# Fitting a minibinder to ferrous iron transport protein A

The site on ferrous iron transport protein A posed a mixed chemical problem. A tryptophan and several aliphatic side chains lay among acidic and basic residues, on strands and loops with exposed backbone groups. A binder had to cover the nonpolar patches without stranding the polar groups around them.

Target sequence: MLKEVTTHTTRIRAISQLHRGDEIEARLSVGPAYDDVVIRRGQVQETAPGIGVVWIMDHASGMRKAINTDECSVWRVA

Starting minibinder, 87 residues: GPGYVYAKTKKEAEKLAKELKELLKIDFELEVFKKKDGSLVYNVNAKSEKDLDEVIKEMEKNGLIDLEKAEIYMADGTTAAIKVPKN

Structure prediction before any mutation:
Amino acid sequence: MLKEVTTHTTRIRAISQLHRGDEIEARLSVGPAYDDVVIRRGQVQETAPGIGVVWIMDHASGMRKAINTDECSVWRVA
Amino acid sequence: GPGYVYAKTKKEAEKLAKELKELLKIDFELEVFKKKDGSLVYNVNAKSEKDLDEVIKEMEKNGLIDLEKAEIYMADGTTAAIKVPKN
């Protein structure tokens, strides 16, 4: 029996609100007529608030990836 | 070329980063971000602290960064984000 899980996400506007272990998505806006595109998903490992960077363990690659918060929005996954 | 300390654009920096990866034959990732203030950030993800150091030294040698002016942020001993001020 498969149970469908509804995922809730919350927009994070300040990197200081992120903690190690948080599950996040990085989303890119591709136009006003389109939904944002999730470009990365992963667990937060470190942050560098002073330069607007979040490091995650990227689920797709299994590698550490950097997120430039100037280019995308960050959403915490509940 | 003489007269360049570092790349002026994201595309120029990405081209130099690809050339650097071919030159070093080290397994690393380098990604370039352009910040809203016009500065560039290089994210280097290496397999070891030694490899990270070697990549950073080569980046400086090739004019991608100037370590006297750059801001460096570390994620453990193998990953660094290096902010280079707008030229």

All structures and binding outcomes here were computed, not measured. Each variant was made from, and compared with, the parent sequence, meaning the best design up to that point.

## The flanks of the binder's sheet

The first variant, Phe33Lys+Ala75Phe, was predicted to impair binding severely and was discarded. The binder's Phe33, on strand 1, had rested against the target's Ala66 and Asn68, and its Ala75, on strand 3, against the target's Glu46 and Trp55. The variant could not be placed reliably. Either a charge at a packing position or a ring in place of a methyl group could have been responsible.

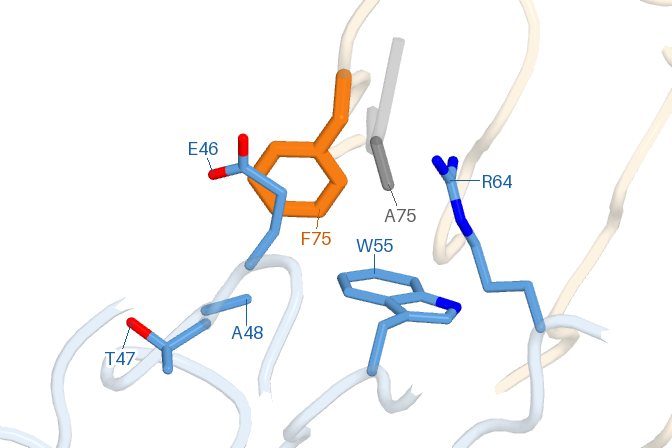
Ala75Phe near the target's Glu46, Trp55 and Arg64, with the old side chain gray, the new one orange and target residues blue. In every panel, a dashed line is a polar contact in that particular model; the discussion ignores those that don't recur across predictions.

With Tyr73Glu, predicted affinity rose, and this variant became the parent sequence. Like the tyrosine, the glutamate on strand 3 lay against the target's Ala48 and Ile51, but it also hydrogen-bonded to the backbone of the target's Gly50. The binder's Val41 and Ala81 gained contact with Ile51 too. Glutamate probably suited this loop because its methylenes could pack while its carboxylate accepted a hydrogen bond.

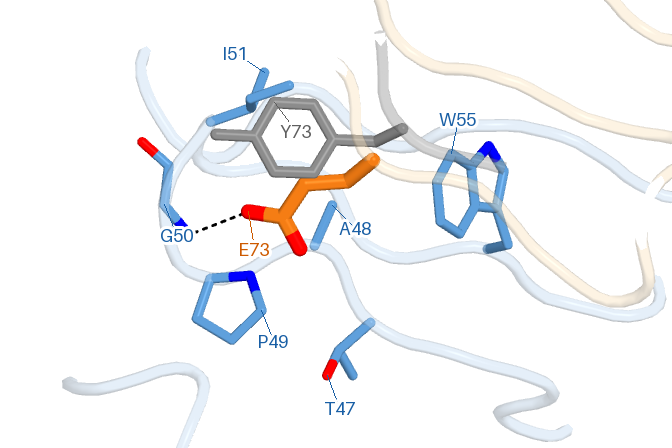
Tyr73Glu beside the target's Ala48, Pro49, Gly50 and Ile51.

Glu29Tyr+Lys36Asn sent predicted affinity sharply down and was dropped. In the parent sequence, Glu29 on strand 1 only grazed the target's Met63, Arg64 and Lys65, while the loop residue Lys36 touched the target's Asp70 and bound it through a backbone hydrogen bond. No dependable pose emerged. Both substitutions removed a charge near an opposite one, but their effects could not be separated.

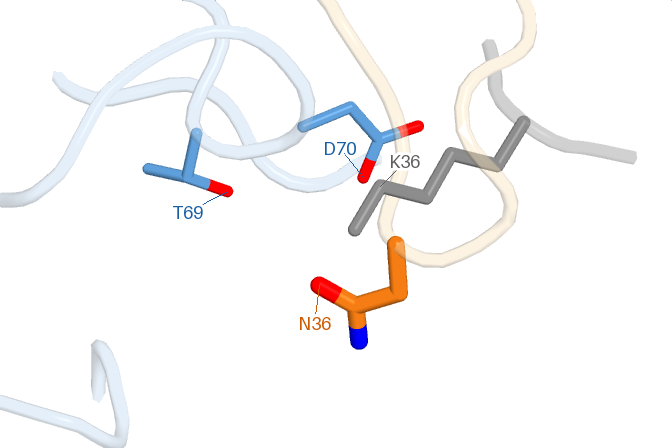
Lys36Asn near the target's Thr69 and Asp70, with the variant laid onto the earlier design's pose.

Glu31Ser was predicted to weaken binding greatly and was not kept. This strand 1 glutamate had only brushed the target's Ala66, yet the serine variant had no trustworthy placement. So faint a contact did not explain the loss.

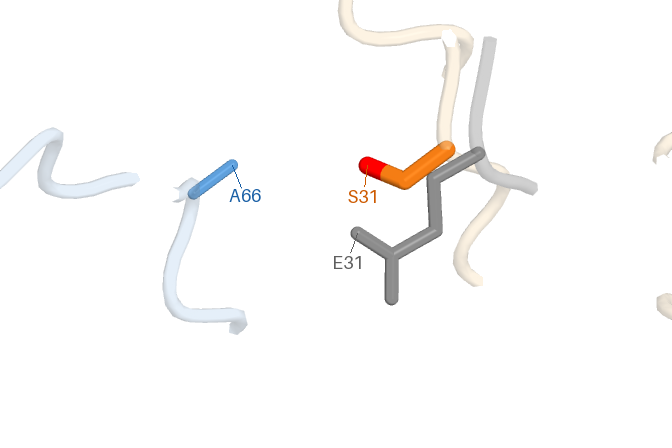
Glu31Ser next to the target's Ala66.

## Around the target's Trp55 and Ile51

Asn43Ala was predicted to improve binding and was carried forward. The asparagine on strand 2 had hydrogen-bonded to the target's Trp55 and touched its Ala66, whereas alanine simply packed against the indole. The binder's Glu31 gained a hydrogen bond to the Ala66 backbone, and its Phe33 reached the target's Ile67, although its Asp76 lost a salt bridge to the target's Arg64. The smaller side chain may have let strand 1 settle closer, outweighing the lost polar contacts.

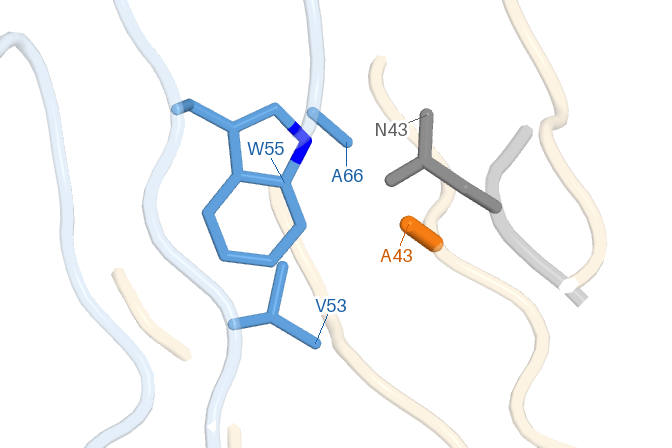
Asn43Ala among the target's Val53, Trp55 and Ala66.

Predicted affinity fell steeply with Ala81Lys, which was rejected. The alanine on strand 4 had nestled against the target's Ile51 and Val53, and the lysine variant yielded no credible complex. A long, charged side chain probably found neither room nor a partner in this nonpolar patch.

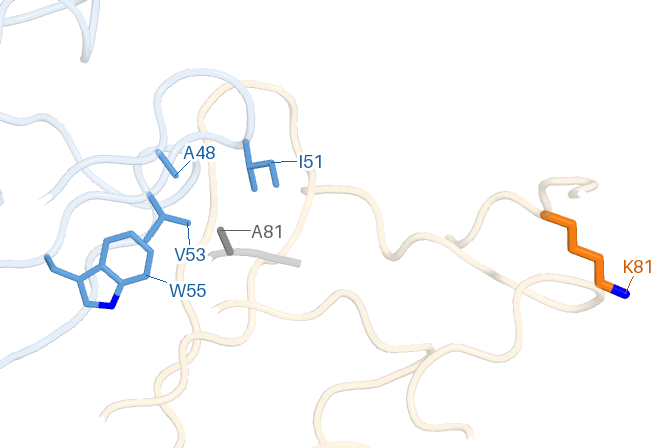
Ala81Lys near the target's Ala48, Ile51, Val53 and Trp55, with the variant laid onto the earlier design's pose.

The reversion Glu73Tyr lowered predicted affinity, so glutamate stayed. It had been packing against the target's Ala48, Pro49 and Ile51 and hydrogen-bonding to the backbone of Gly50 and Ile51. Tyrosine instead lay against the target's Thr47, Ala48 and Trp55, bonding to the Thr47 backbone. Salt bridges appeared elsewhere, but the binder's Glu31 lost its hold on the target's Ala66. Taken together, the two exchanges at this position suggested that gripping the loop backbone was worth more than an aromatic ring.

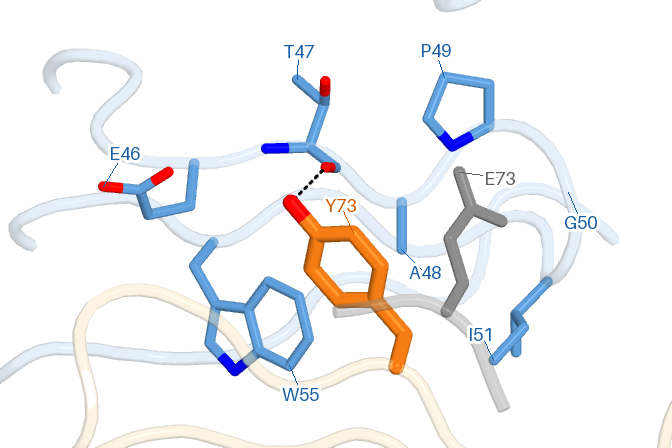
Glu73Tyr beside the target's Thr47, Ala48, Gly50, Ile51 and Trp55.

## The target's Glu46 and the sheet opposite

For Val44Phe+Asp76His, the prediction was much weaker binding, and the parent sequence stood. The binder's Val44, on strand 2, had scarcely met the target's Trp55, while phenylalanine bonded to it through the backbone. On strand 3, histidine kept the aspartate's contact with the target's Glu46 without its negative charge. However, the binder's Glu31 and Thr79 lost hydrogen bonds to the target's Ala66 and Arg64, respectively, even as new ones formed to Arg64. Added bulk at either position may have shifted the fit.

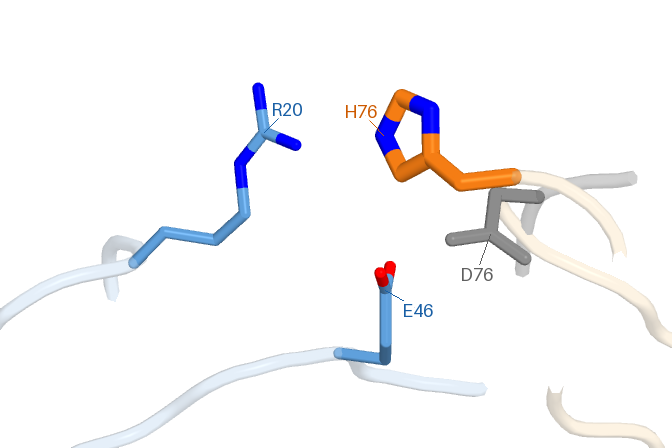
Asp76His near the target's Arg20 and Glu46.

Val41Leu caused a large drop in predicted affinity and was set aside. The valine on strand 2 had packed against the target's Ile51, and with leucine no reliable pose was found. Both are nonpolar, so shape was the likelier cause: leucine reaches farther and lacks the beta branch that suits a strand.

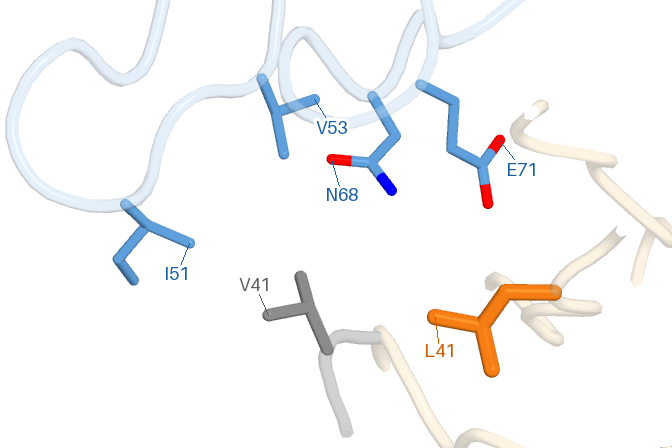
Val41Leu near the target's Ile51, Val53 and Asn68, with the variant laid onto the earlier design's pose.

Glu31Asp+Lys83Ile was also predicted to impair binding heavily and went no further. The binder's Glu31 had bonded to the backbone of the target's Ala66, and Lys83 on strand 4 had leaned on the target's Ile51. The variant's placement was uncertain. Aspartate, like serine earlier, may have been too short, though the isoleucine could equally have been at fault.

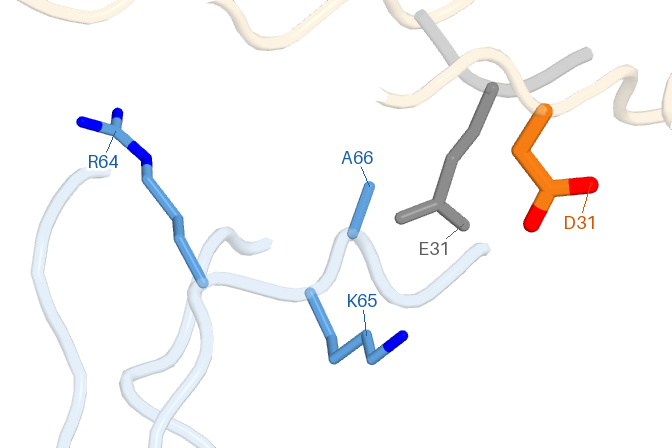
Glu31Asp alongside the target's Arg64, Lys65 and Ala66.

Asp76Ser raised predicted affinity and entered the parent sequence. The aspartate had held its negative charge close to the target's Glu46. Serine replaced that repulsion with a hydrogen bond, and the binder's Thr79 also bonded to Glu46, while its Ala75 lost contact there. Since the earlier histidine variant had removed the charge too, a small hydrogen-bond donor may have mattered as well, although the accompanying Val44Phe clouded that comparison.

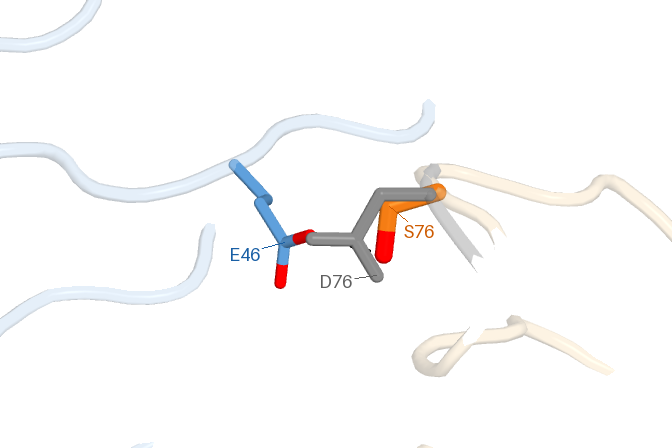
Asp76Ser facing the target's Glu46.

## From the target's Asn68 across the interface

Phe33Ile+Ala75Gly left predicted affinity about level and was not adopted. Isoleucine touched the target's Val53 and Asn68, where phenylalanine had covered Ala66, Ile67 and Asn68. Glycine gave up the alanine's packing on the target's Trp55. The backbone of the binder's Lys34 gained a hydrogen bond to Asn68, but its Thr79 lost those to the target's Glu46 and Arg64. Gains and losses may have cancelled.

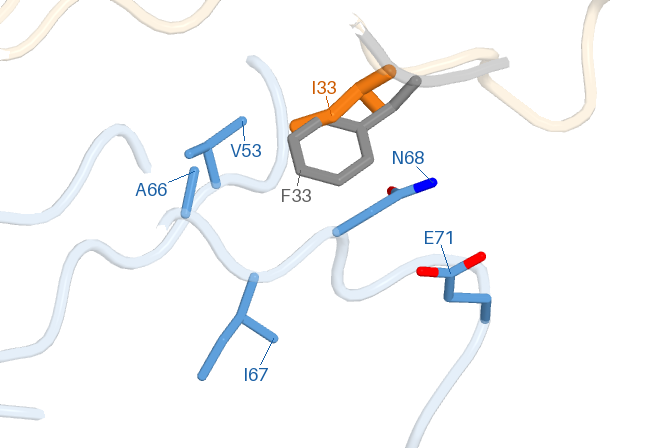
Phe33Ile among the target's Val53, Ala66, Ile67 and Asn68.

Binding was predicted to improve with Val5Pro+Phe33Met, and both substitutions were retained. Binder position 5, in a loop, made no lasting target contact before or after. Methionine kept the contacts with the target's Ala66 and Asn68 and exchanged Ile67 for Val53. The binder's Lys34 again bonded to Asn68, and its Ala75 regained the target's Glu46. A flexible nonpolar chain plausibly fitted this patch well, but proline could have contributed by stiffening the binder.

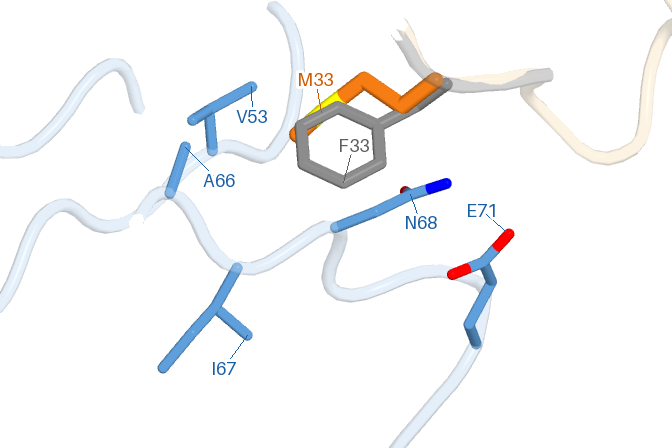
Phe33Met among the target's Val53, Ala66, Ile67 and Asn68.

Ile82Leu made no appreciable difference to predicted affinity, so isoleucine remained. Either residue on strand 4 only skimmed the target's Ile51, leaving little for a change of branching to affect.

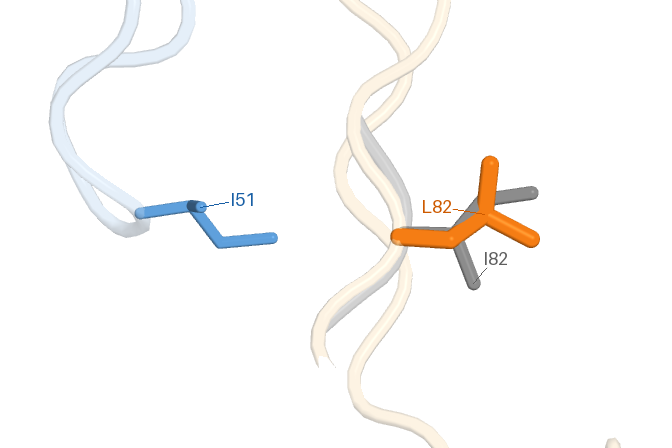
Ile82Leu near the target's Ile51.

Predicted affinity also held steady with Val44Asn, which was not taken forward. Asparagine, like valine, hardly touched the target's Trp55. This binder position apparently tolerated polarity in a side chain of similar size.

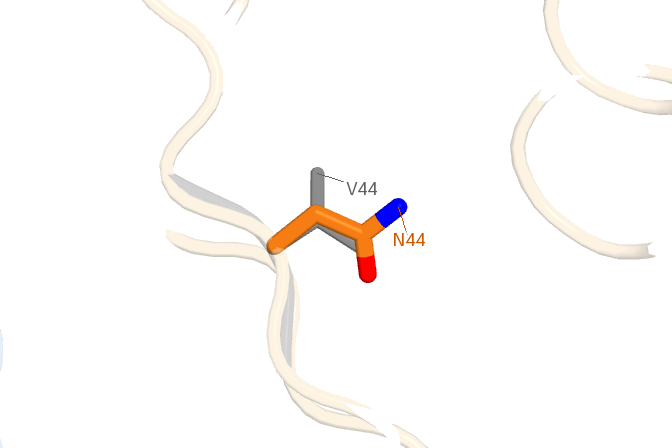
Val44Asn, with no target residue close enough to be drawn.

Ala43Arg was predicted to impair binding drastically and was rejected. Arginine kept the alanine's contact with the target's Trp55 and formed a salt bridge to its Glu46, but also pressed against its like-charged Arg64. The binder's Glu29 and Glu31 paired with Arg64, while the hydrogen bonds from its Glu31 to the target's Ala66 and from its Lys34 to Asn68 vanished. As with asparagine, a larger residue here seemed to displace strand 1, and new salt bridges did not compensate.

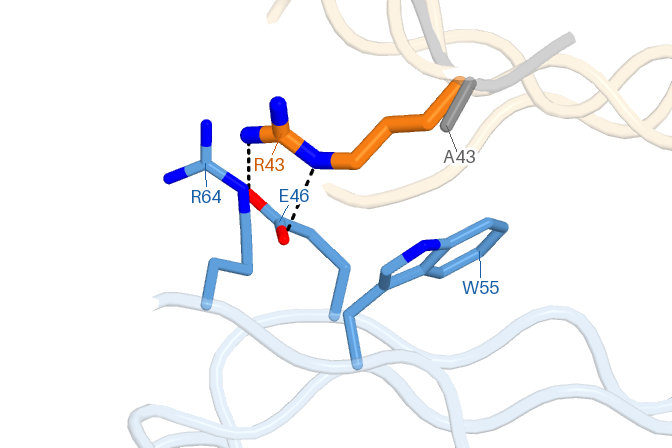
Ala43Arg near the target's Glu46, Trp55 and Arg64, with the old binder laid onto the new pose.

With Lys36Arg, predicted affinity was essentially unchanged, and lysine stayed. Arginine preserved the existing contacts with the target's Asp70 and added a salt bridge and a hydrogen bond to its backbone. These may have earned little because water competes for such groups at an interface edge.

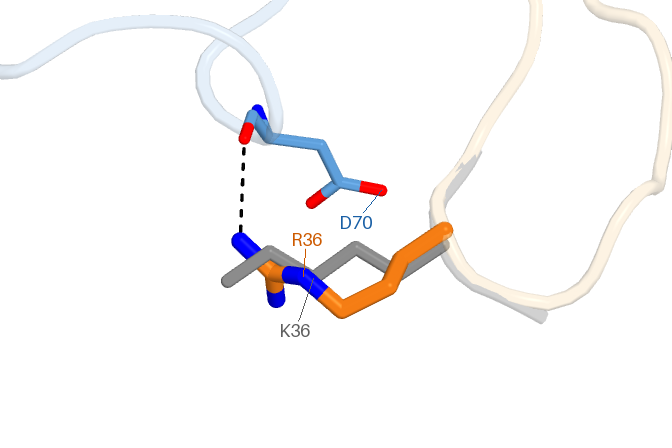
Lys36Arg beside the target's Asp70.

## The whole interface

The best design combined Val5Pro+Phe33Met+Asn43Ala+Tyr73Glu+Asp76Ser. It was predicted to bind far better than the starting minibinder, with a confidently modelled interface.

Final sequence: GPGYPYAKTKKEAEKLAKELKELLKIDFELEVMKKKDGSLVYAVNAKSEKDLDEVIKEMEKNGLIDLEKAEIEMASGTTAAIKVPKN

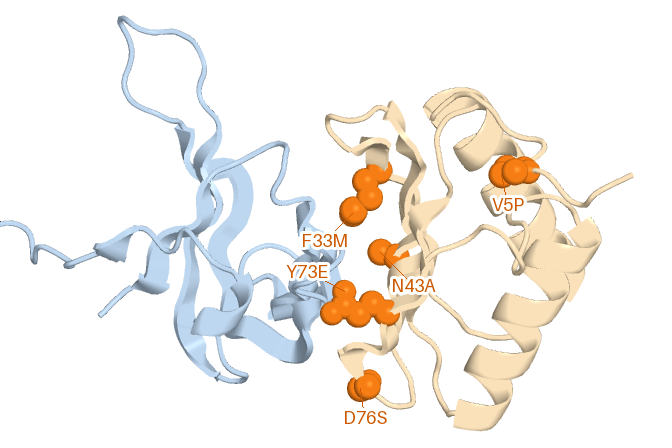
The final complex, with the target pale blue, the binder pale orange and side chains that differ from the start shown as orange spheres.

The predictions favored compact nonpolar residues over the target's Trp55 and Ile51: alanine at binder positions 43 and 81, and valine at 41. Around these, they favored precisely placed polar groups. The binder's Glu73 held the backbone of the target's Gly50 and Ile51, while its uncharged Ser76 and Thr79 bonded to the target's Glu46.

Along strand 1, the preferred design used Glu31 to reach the target's Ala66 backbone and a nonpolar residue at 33, methionine, to cover the target's Val53, Ala66 and Asn68. The binder's Lys34, Lys35 and Lys36 anchored the target's Asn68 and Asp70, partly through backbone hydrogen bonds.

The predictions argued against enlarging binder positions 41, 43 or 81, shortening Glu31, restoring tyrosine at 73, or placing an acid beside the target's Glu46. Extra salt bridges were not enough to raise predicted affinity, and the favored designs paired a close fit with hydrogen bonds to the target's backbone.